The target was YpdB, a transcriptional regulatory protein from Escherichia coli O157:H7.

Target sequence: MKVIIVEDEFLAQQELSWLIKEHSQMEIVGTFDDGLDVLKFLQHNRVDAIFLDINIPSLDGVLLAQNISQFAHKPFIVFITAWKEHAVEAFELEAFDYILKPYQESRITGMLQKLEAAWQQQQTSSTPAATVTRENDTINLVKDERIIVTPINDIYYAEAHEKMTFVYTRRESYVMPMNITEFCSKLPPSHFFRCHRSFCVNLNKIREIEPWFNNTYILRLKDLDFEVPVSRSKVKEFRQLMHL

The starting design was a helical minibinder of 64 residues: SMMKIVREILKEIFEETMEAYRKENPDASDEEIERVMQELMDILYAIRQPLRPIVKALERALRQ

A model of the two together, with the target as the first chain:
């Protein structure tokens, strides 16, 4: 289980590091004192959990957690902070735990045991957990140089256009400066499927599956008049996914 | 409706085009045939997409 620590106070960072090493089998793969360095690291590295202080340089820890929560492989987030007023935001982000400083060692060791158990249970289960909250299922889309925080389930489909990806909700379109493979990797695979080299579709937005030529399908979406194709190479996987 | 007619026309074009391709390329591998089929389906799908709003506009006009 690979973890990182985000804490700008050296002694707090060392104390937490020691507790993790002494009371868990977790591997600390990085320690950071700046939120932008965390985002750079996570561009090329996967981690299973993040221990995060809210008061860090360059980027507020809550904003950092919001950005990280949009990853296709969302890590567990544990806040360790002196700030009580962010507990509601931690709950809305579905943080694994929220620990106030100063803390007792028993509070940390108890959290570490629960976190390892939750991670191990996740590794033995292939069934996606059903989420009932939409506040923690958001993605940052770009429109007119603004970042628009968008609920994942508001996305109907994405379409490749050269080096960019067009993302469609019920009423809006967004242009993401990344290819569709990269964009689709940021979406939860429980809800989104790469049905064609040029398309990624929200499975919850499919209204009708229409047979198309050569034993393929066209997907008719809820609320939109756009049809999304399932390519021949994806048909077998799509049938398994949709119990066809 | 009119989109069902469009679908049937495109299906006929697909079948005739693939038949002609097989006749002109009897030595084509199964992998080549599958690639050509996918390319043709993508073309016919691309033709279908801009027709949808046109057909819907015609259907609305005919109801008046």
């Amino acid at each position: 289980m690979k973890v990182i620590i985000v804490e700008d106070e050296f002694l707090a960072q060392q104390e937490l590091s020691w507790l993790i090493k002494e009371h868990s089998q977790m591997e600390i793969v990085g320690t950071f004192d700046d939120g932008l360095d965390v985002l750079k690291f996570l561009q090329h590295n996967r981690v299973d959990a993040i221990f995060l202080d809210i008061n860090i340089p360059s980027l507020d820890g809550v904003l950092l957690a919001q950005n990280i929560s949009q990853f296709a492989h969302k890590p567990f987030i544990v806040f360790i902070t002196a700030w009580k007023e962010h507990a509601v935001e931690a709950f809305e982000l579905e943080a694994f735990d929220y620990i106030l400083k100063p803390y007792q060692e028993s509070r940390i060791t108890g959290m570490l045991q629960k976190l390892e158990a939750a991670w191990q249970q996740q590794q033995t289960s292939s069934t996606p957990a059903a989420t009932v909250t939409r506040e923690n299922d958001t993605i940052n889309l770009v429109k007119d140089e603004r970042i628009i925080v968008t609920p994942i389930n508001d996305i109907y489909y994405a379409e490749a256009h050269e080096k960019m990806t067009f993302v469609y909700t019920r009423r809006e379109s967004y242009v993401m400066p990344m290819n569709i493979t990269e964009f689709c990797s940021k979406l939860p695979p429980s809800h989104f499927f790469r049905c064609h080299r040029s398309f990624c579709v929200n499975l919850n937005k499919i209204r009708e599956i229409e047979p198309w030529f050569n034993n393929t399908y066209i997907l008719r979406l809820k609320d939109l008049d756009f049809e999304v194709p399932v390519s021949r190479s994806k048909v077998k996987e799509f049938r398994q996914l949709m119990h066809l | 409706s009119m989109m069902k007619i469009v679908r049937e026309i495109l299906k006929e074009i697909f079948e005739e085009t693939m038949e002609a391709y097989r006749k002109e390329n009897p030595d084509a591998s199964d992998e080549e045939i599958e690639r050509v089929m996918q390319e043709l389906m993508d073309i016919l799908y691309a033709i279908r997409q801009p027709l949808r709003p046109i057909v819907k506009a015609l259907e609305r006009a005919l109801r008046q």

The site on YpdB lay mostly on beta strands. It combined the aromatic residues Trp212 and Phe213, the acidic Glu210, Asp225 and Glu227, and the basic Arg220 and Arg232. All structures and binding effects described here were predicted by computation, and none was measured in the laboratory. Each step edited the incumbent, the best binder up to that point.

## Step 1: I9T+K11G

Ile9 and Lys11 sat in the binder's first helix and had no assignable contacts, because the starting design could not be placed reliably on the target. Predicted binding was reduced, and the edits were dropped. Placement remained uncertain, so contacts could not explain the loss.

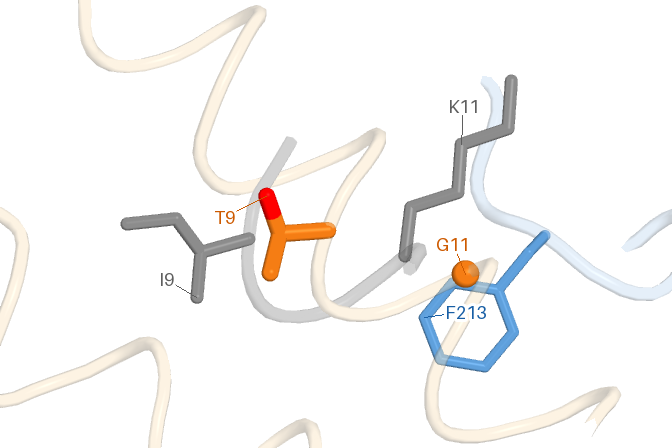
I9T and K11G near target Phe213, with old side chains in gray, new ones in orange and target residues in blue. The close-ups each come from a single predicted structure, whose polar contacts are dashed; the description keeps to bonds found in a majority of the models.

## Step 2: M41L

The binder's Met41, in the second helix, likewise had no known partner. Leucine came out behind in the prediction. It kept the position hydrophobic with a branched, less flexible side chain, but there was still no dependable interface to interpret.

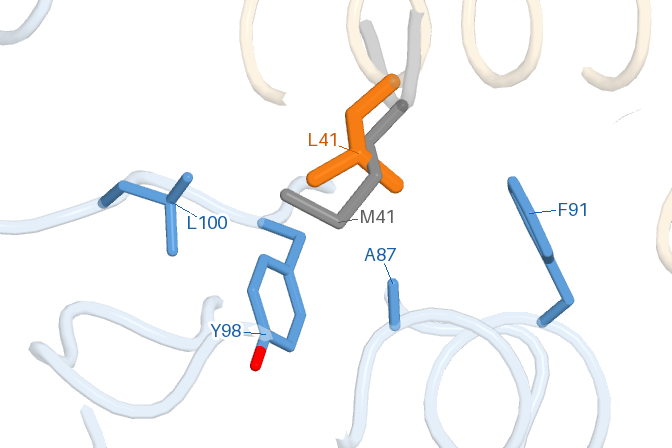
M41L with target Ala87, Phe91, Tyr98 and Leu100, the old binder overlaid on the new pose.

## Step 3: M37S

Met37, another second-helix residue without defined contacts, became serine. Predicted binding improved, and this design became the incumbent. The binder now took up a defined position, with Ser37 just grazing target Asn214. Since serine contributed so little contact, removing methionine's bulk may have let the helix settle against the target.

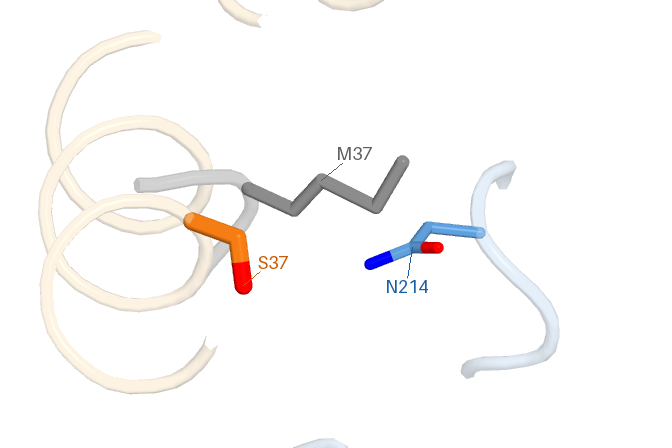
M37S beside target Asn214.

## Step 4: R48F

Arg48, in the second helix, formed salt bridges with target Glu210 and Glu227 and lay against Trp212 and Ile218, close to the like charge of Arg220. With phenylalanine, predicted affinity fell sharply. The binder no longer had a reliable placement, probably because a ring could offer packing but could not pair with either carboxylate.

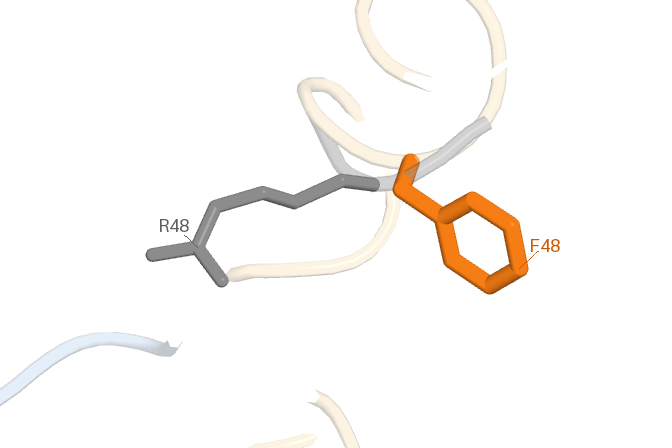
R48F, with the old binder overlaid on the new pose and no target residue near enough to draw.

## Step 5: R52N

One turn along, the binder's Arg52 paired with target Asp225 and Glu227, also near Arg220. Predicted binding was essentially unchanged, and the incumbent stayed. Asn52 hydrogen-bonded to Glu227, and the binder's Arg7 and Gln49 gained hydrogen bonds to the target backbone, while its Lys56 lost a salt bridge to Asp225. The new bonds and reduced repulsion may have offset the lost charge pairs.

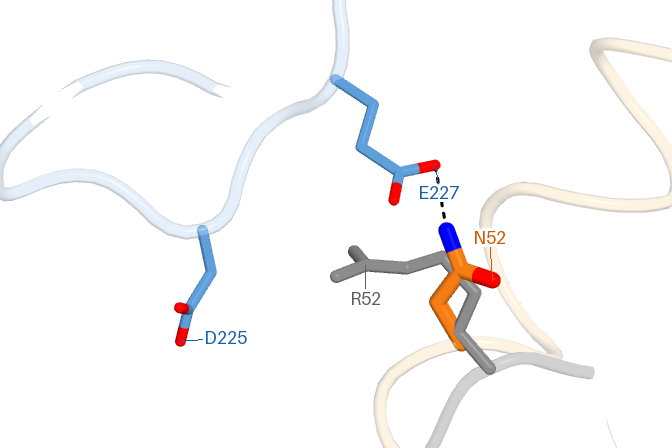
R52N with target Asp225 and Glu227.

## Step 6: K11G+D30E+Y45W+Q49R

The binder's Lys11 rested on target Phe213, while Asp30 had no stable contact. In the second helix, Tyr45 lay against target Glu227 and Pro229 and hydrogen-bonded to the Glu227 backbone, and Gln49 also bonded to Glu227. The variant came out level in the prediction and was not kept.

Gly11 scarcely reached Phe213, Trp45 spread over target Phe199, Ile218, Phe226 and Pro229, and Arg49 leaned on Phe226. Broader packing plausibly made up for the lost hydrogen bonds.

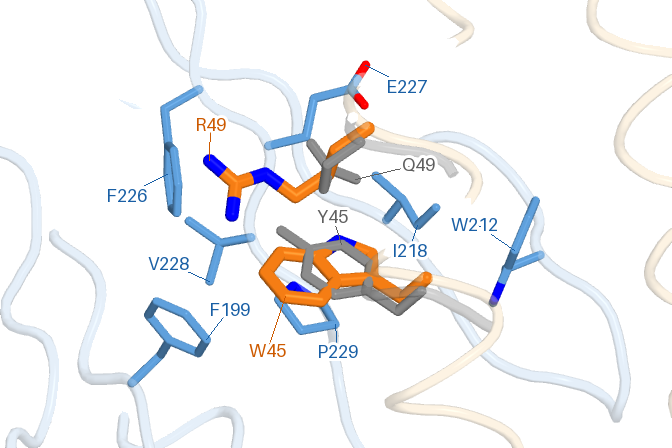
Y45W and Q49R among target residues including Phe199, Ile218, Phe226, Glu227 and Pro229.

## Step 7: L10I+Q38T+L44M+R52Y

The binder's Leu10 touched target Trp212 and Phe213, and Leu44 met Phe213 from the other helix. Gln38 contacted target Ser231 and hydrogen-bonded to the Arg232 backbone, while Arg52 bridged to Asp225 and Glu227. The result was a large predicted loss, with no dependable pose. Since Arg52 had already proved replaceable by asparagine, disturbed packing around Phe213, the shorter residue at 38 or tyrosine's bulk seemed likelier causes than lost charge alone.

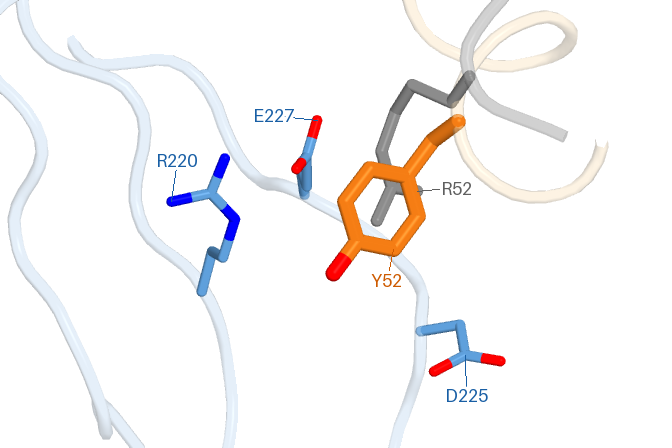
R52Y with target Arg220, Asp225 and Glu227.

## Step 8: R7H+K11G+E34D+Y45W

In the first helix, Arg7 lay on target Trp212 and Lys11 on Phe213. In the second, Glu34 paired with target Arg232, and Tyr45 met Glu227 and Pro229. Predicted affinity held about steady, so the incumbent remained.

His7 kept the Trp212 contact and hydrogen-bonded to target Glu210, and Trp45 covered a wider hydrophobic patch. However, the shorter Asp34 lost Arg232, Gly11 made little contact, and the binder's Leu10 came away from both aromatic rings. These effects may have cancelled.

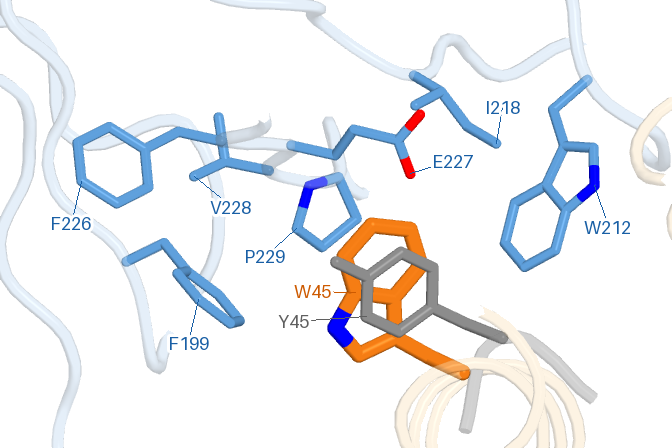
Y45W among target residues including Phe199, Trp212, Ile218, Val228 and Pro229.

## Step 9: Q49Y

The binder's Gln49 hydrogen-bonded to target Glu227. Predicted affinity was lower with tyrosine. The complex became too uncertain to read contacts from, though a rigid ring may have fitted poorly where a slim amide had served.

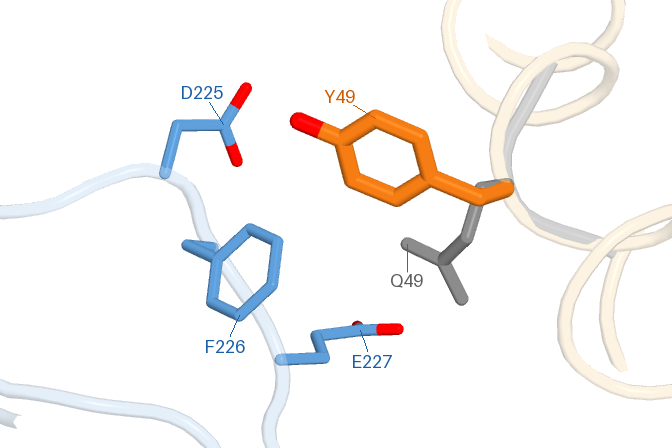
Q49Y with target Asp225, Phe226 and Glu227.

## Step 10: R7Y+K11M+F14N+R52K

Three edits ran along the first helix, where Arg7 touched target Trp212, Lys11 touched Phe213, and Phe14 covered Phe213 and Asn214. The fourth replaced Arg52, the partner of target Asp225 and Glu227. This design came out far behind in the prediction and could not be placed with confidence. Trading the Phe14 ring for a small polar group was a plausible cause, but that edit was not isolated.

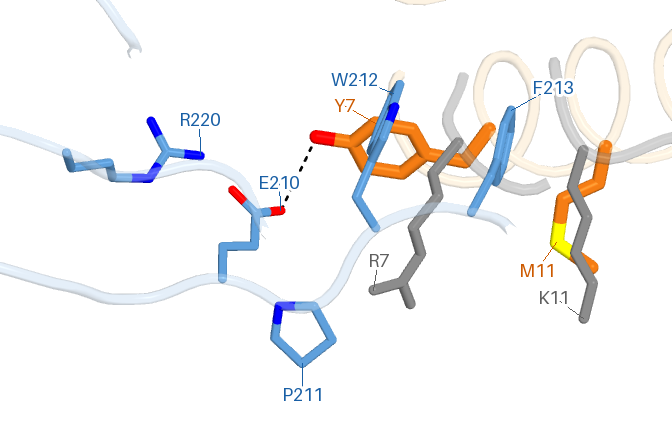
R7Y and K11M with target Glu210, Pro211, Trp212, Phe213 and Arg220.

## Step 11: R7H+E19A

The binder's Arg7 lay against target Trp212, while Glu19, further along the first helix, had no lasting contact. Predicted affinity rose, and both edits were carried forward. His7 stayed on Trp212, and the binder's Tyr45 and Gln49 gained packing against target Val228 and Glu227, respectively. A compact ring may have allowed closer seating, or alanine may have stabilized the helix; the two could not be separated.

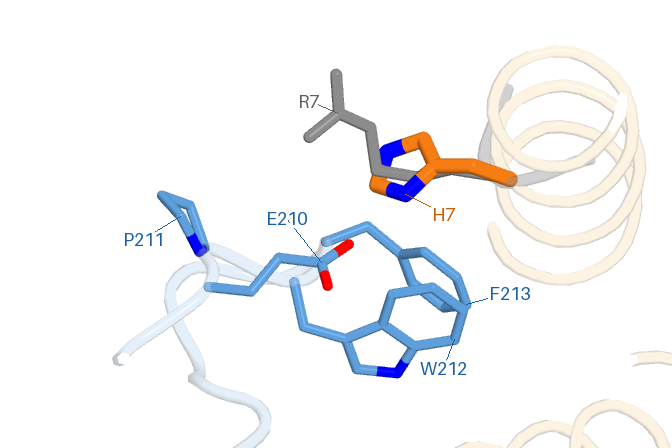
R7H with target Glu210, Pro211, Trp212 and Phe213.

## Step 12: S29G+Q49M

Ser29 lay in a binder loop with no regular target partner, whereas Gln49 both touched and hydrogen-bonded to target Glu227. The pair gave a predicted loss. Met49 lay against target Phe226 instead, and the binder's Arg48 lost contact with Ile218. Losing a polar partner for Glu227 would fit the tyrosine result too, although Arg49 had been tolerated without that bond in step 6, and the loop glycine may have contributed.

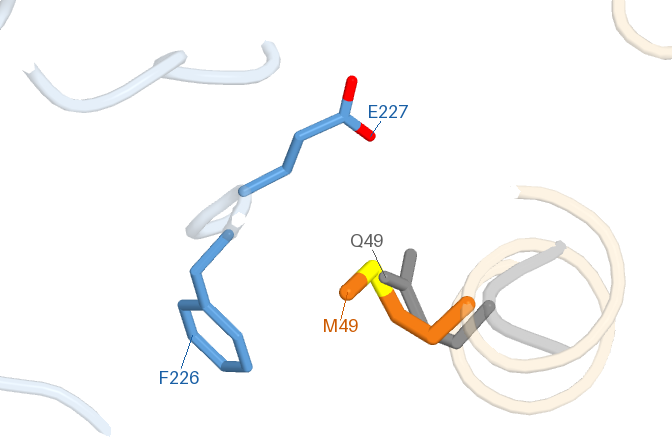
Q49M with target Phe226 and Glu227.

## Step 13: E15D+E16A+S37T+M41L

Glu15 and Glu16, in the first helix, made no stable target contact. The binder's Ser37 brushed target Asn214, and Met41 reached across Trp212, Phe213, Asn214 and Thr216. Predicted binding was about the same, and the edits were set aside. Thr37 now touched target Arg232, Leu41 met Phe213 and Arg232, and the binder's Phe14 lost Phe213. Packing seemed to have been redistributed without net benefit.

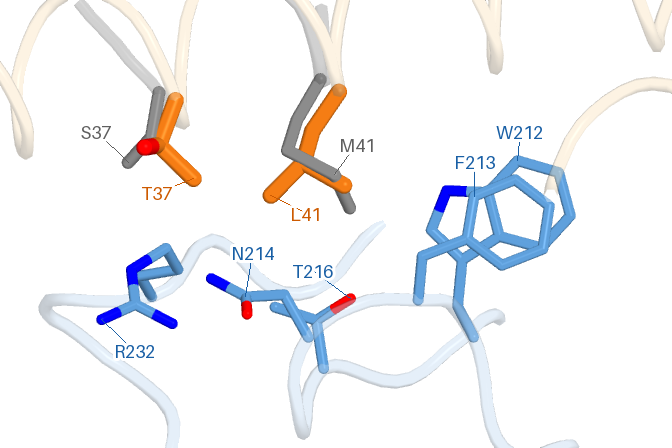
S37T and M41L with target Trp212, Phe213, Asn214, Thr216 and Arg232.

## Step 14: K11G+S37T+E39M+M41L

The binder's Ser37, beside target Asn214, and Met41, on the aromatic patch, were edited again. With them went Lys11, which rested on target Phe213, and Glu39, a second-helix residue without a steady partner. The combination came out ahead in the prediction and became the incumbent.

Thr37 settled against Asn214, Leu41 contacted Phe213, Asn214 and Arg232, and Gly11 only skimmed Phe213. Removing the lysine may have made room for this arrangement, though this step alone could not assign credit.

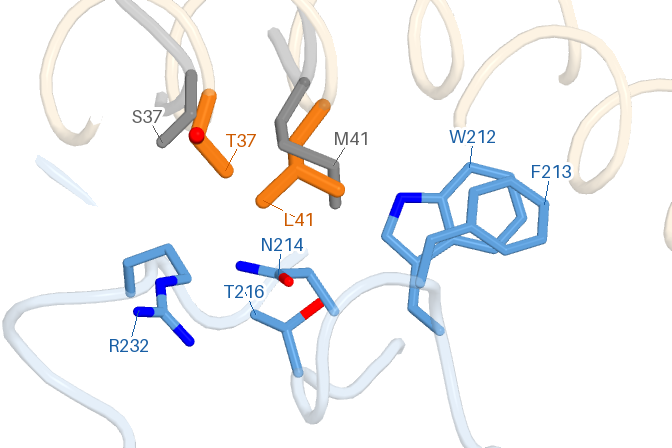
S37T and M41L beside target Trp212, Phe213, Asn214, Thr216 and Arg232.

## Step 15: G11K

This edit restored lysine at binder position 11, where glycine hardly touched target Phe213. Predicted affinity fell steeply. Lys11 regained its contact with the ring, but Thr37 and Leu41 both lost target Asn214, and Tyr45 lost Val228.

The reversal showed that glycine mattered in this design, probably by letting the binder seat closely around Phe213. Its value appeared to depend on the other residues, since the combinations containing K11G in steps 1, 6 and 8 had brought no predicted gain.

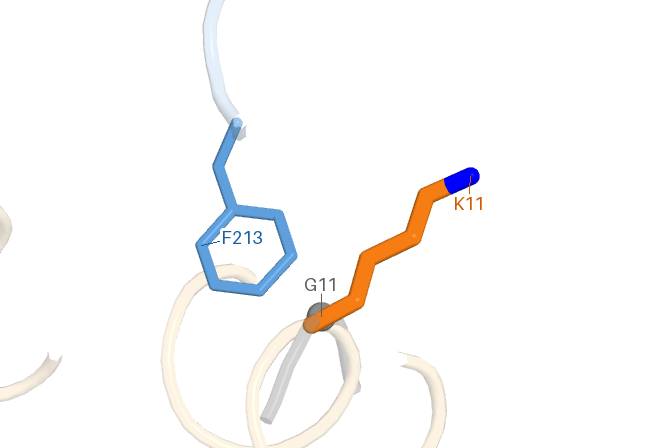
G11K beside target Phe213.

## Step 16: Y45K

The binder's Tyr45 lay over target Val228 and Pro229 and hydrogen-bonded to the Glu227 backbone. Predicted binding was greatly reduced. No reliable pose remained, suggesting that a flexible, charged chain could not replace an aromatic ring here, even with acidic residues nearby.

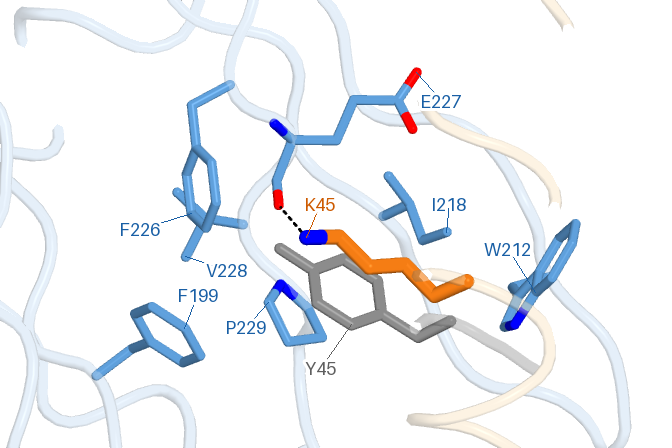
Y45K among target residues including Phe199, Glu227, Val228 and Pro229.

## Step 17: S29G+E34D+V36A+T37I

The binder's Glu34 paired with target Arg232 and Thr37 touched Asn214, while Ser29 and Val36 had no persistent contacts. A large predicted loss followed. Asp34 kept the salt bridge and Ile37 touched both Asn214 and Arg232, but Tyr45 and Arg48 lost packing on target Val228 and Glu227, respectively. Extra bulk at 37 may have shifted the helix, consistent with step 3, although the other edits could also have disturbed the fold or fit.

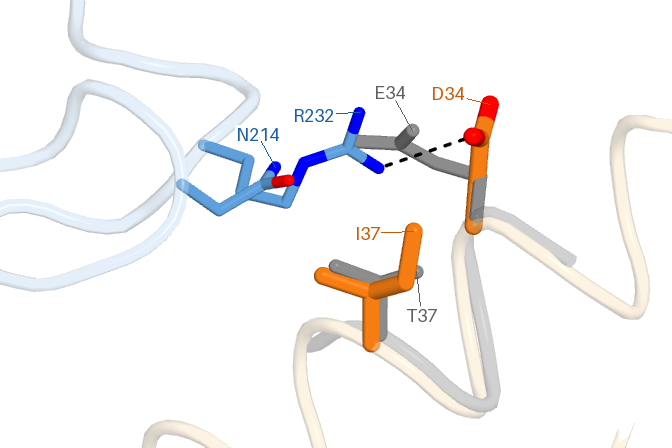
T37I and E34D with target Asn214 and Arg232.

## Step 18: H7W+R48N

The binder's His7 lay against target Trp212 and Phe213, and Arg48 bridged Glu210 and Glu227 while resting on Trp212 and Ile218. Predicted affinity was far lower, and the binder's position became uncertain. As in step 4, losing the arginine was the likely cause, asparagine being short and neutral, but tryptophan might also have crowded the target's rings.

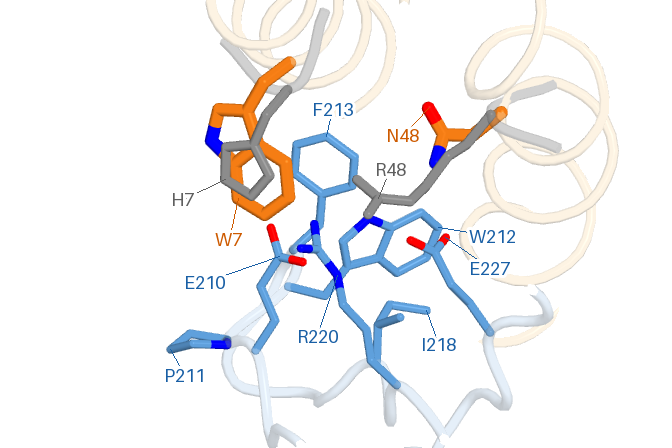
H7W and R48N among target residues including Glu210, Trp212, Phe213, Ile218 and Glu227.

## The final design

The best design was the incumbent from step 14, which differed from the start by R7H+K11G+E19A+M37T+E39M+M41L. Its predicted binding was much improved over the start, and its interface was modelled with moderate confidence.

Final sequence: SMMKIVHEILGEIFEETMAAYRKENPDASDEEIERVTQMLLDILYAIRQPLRPIVKALERALRQ

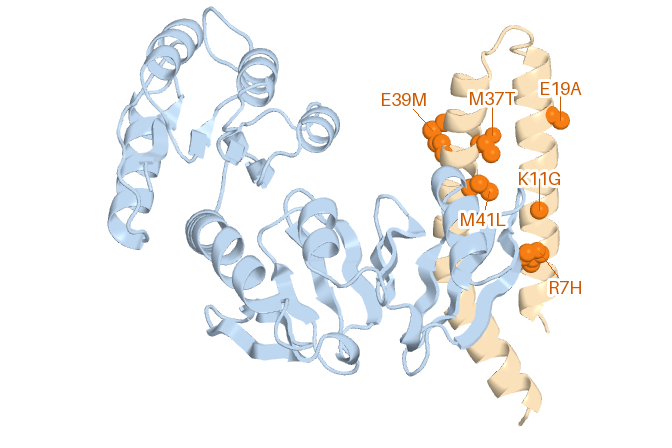
The final complex, with the target in pale blue, the binder in pale orange and side chains that differ from the start as orange spheres.

## What this target wants from a binder

The predictions favored arginine at binder position 48, spanning target Glu210 and Glu227, and an aromatic residue at 45 over Val228 and Pro229. Tyrosine served there, and tryptophan was tolerated in combinations. Around target Trp212 and Phe213, the preferred design placed His7, Leu10, Phe14, Leu41 and Leu44, with glycine leaving room at 11. Serine or threonine suited position 37, beside target Asn214.

Polar contacts completed the modelled interface: binder Glu34 and Gln38 with target Arg232, Asp42 with His196, Gln49 with Glu227, and Arg52 and Lys56 with Asp225. Of these, position 52 also accepted asparagine.

The predictions argued against replacing Arg48, putting lysine at 45 or restoring it at 11 in the final design. Less firmly, they disfavored bulky residues at 37, large hydrophobic ones at 49, and several simultaneous changes to the hydrophobic side chains around target Phe213.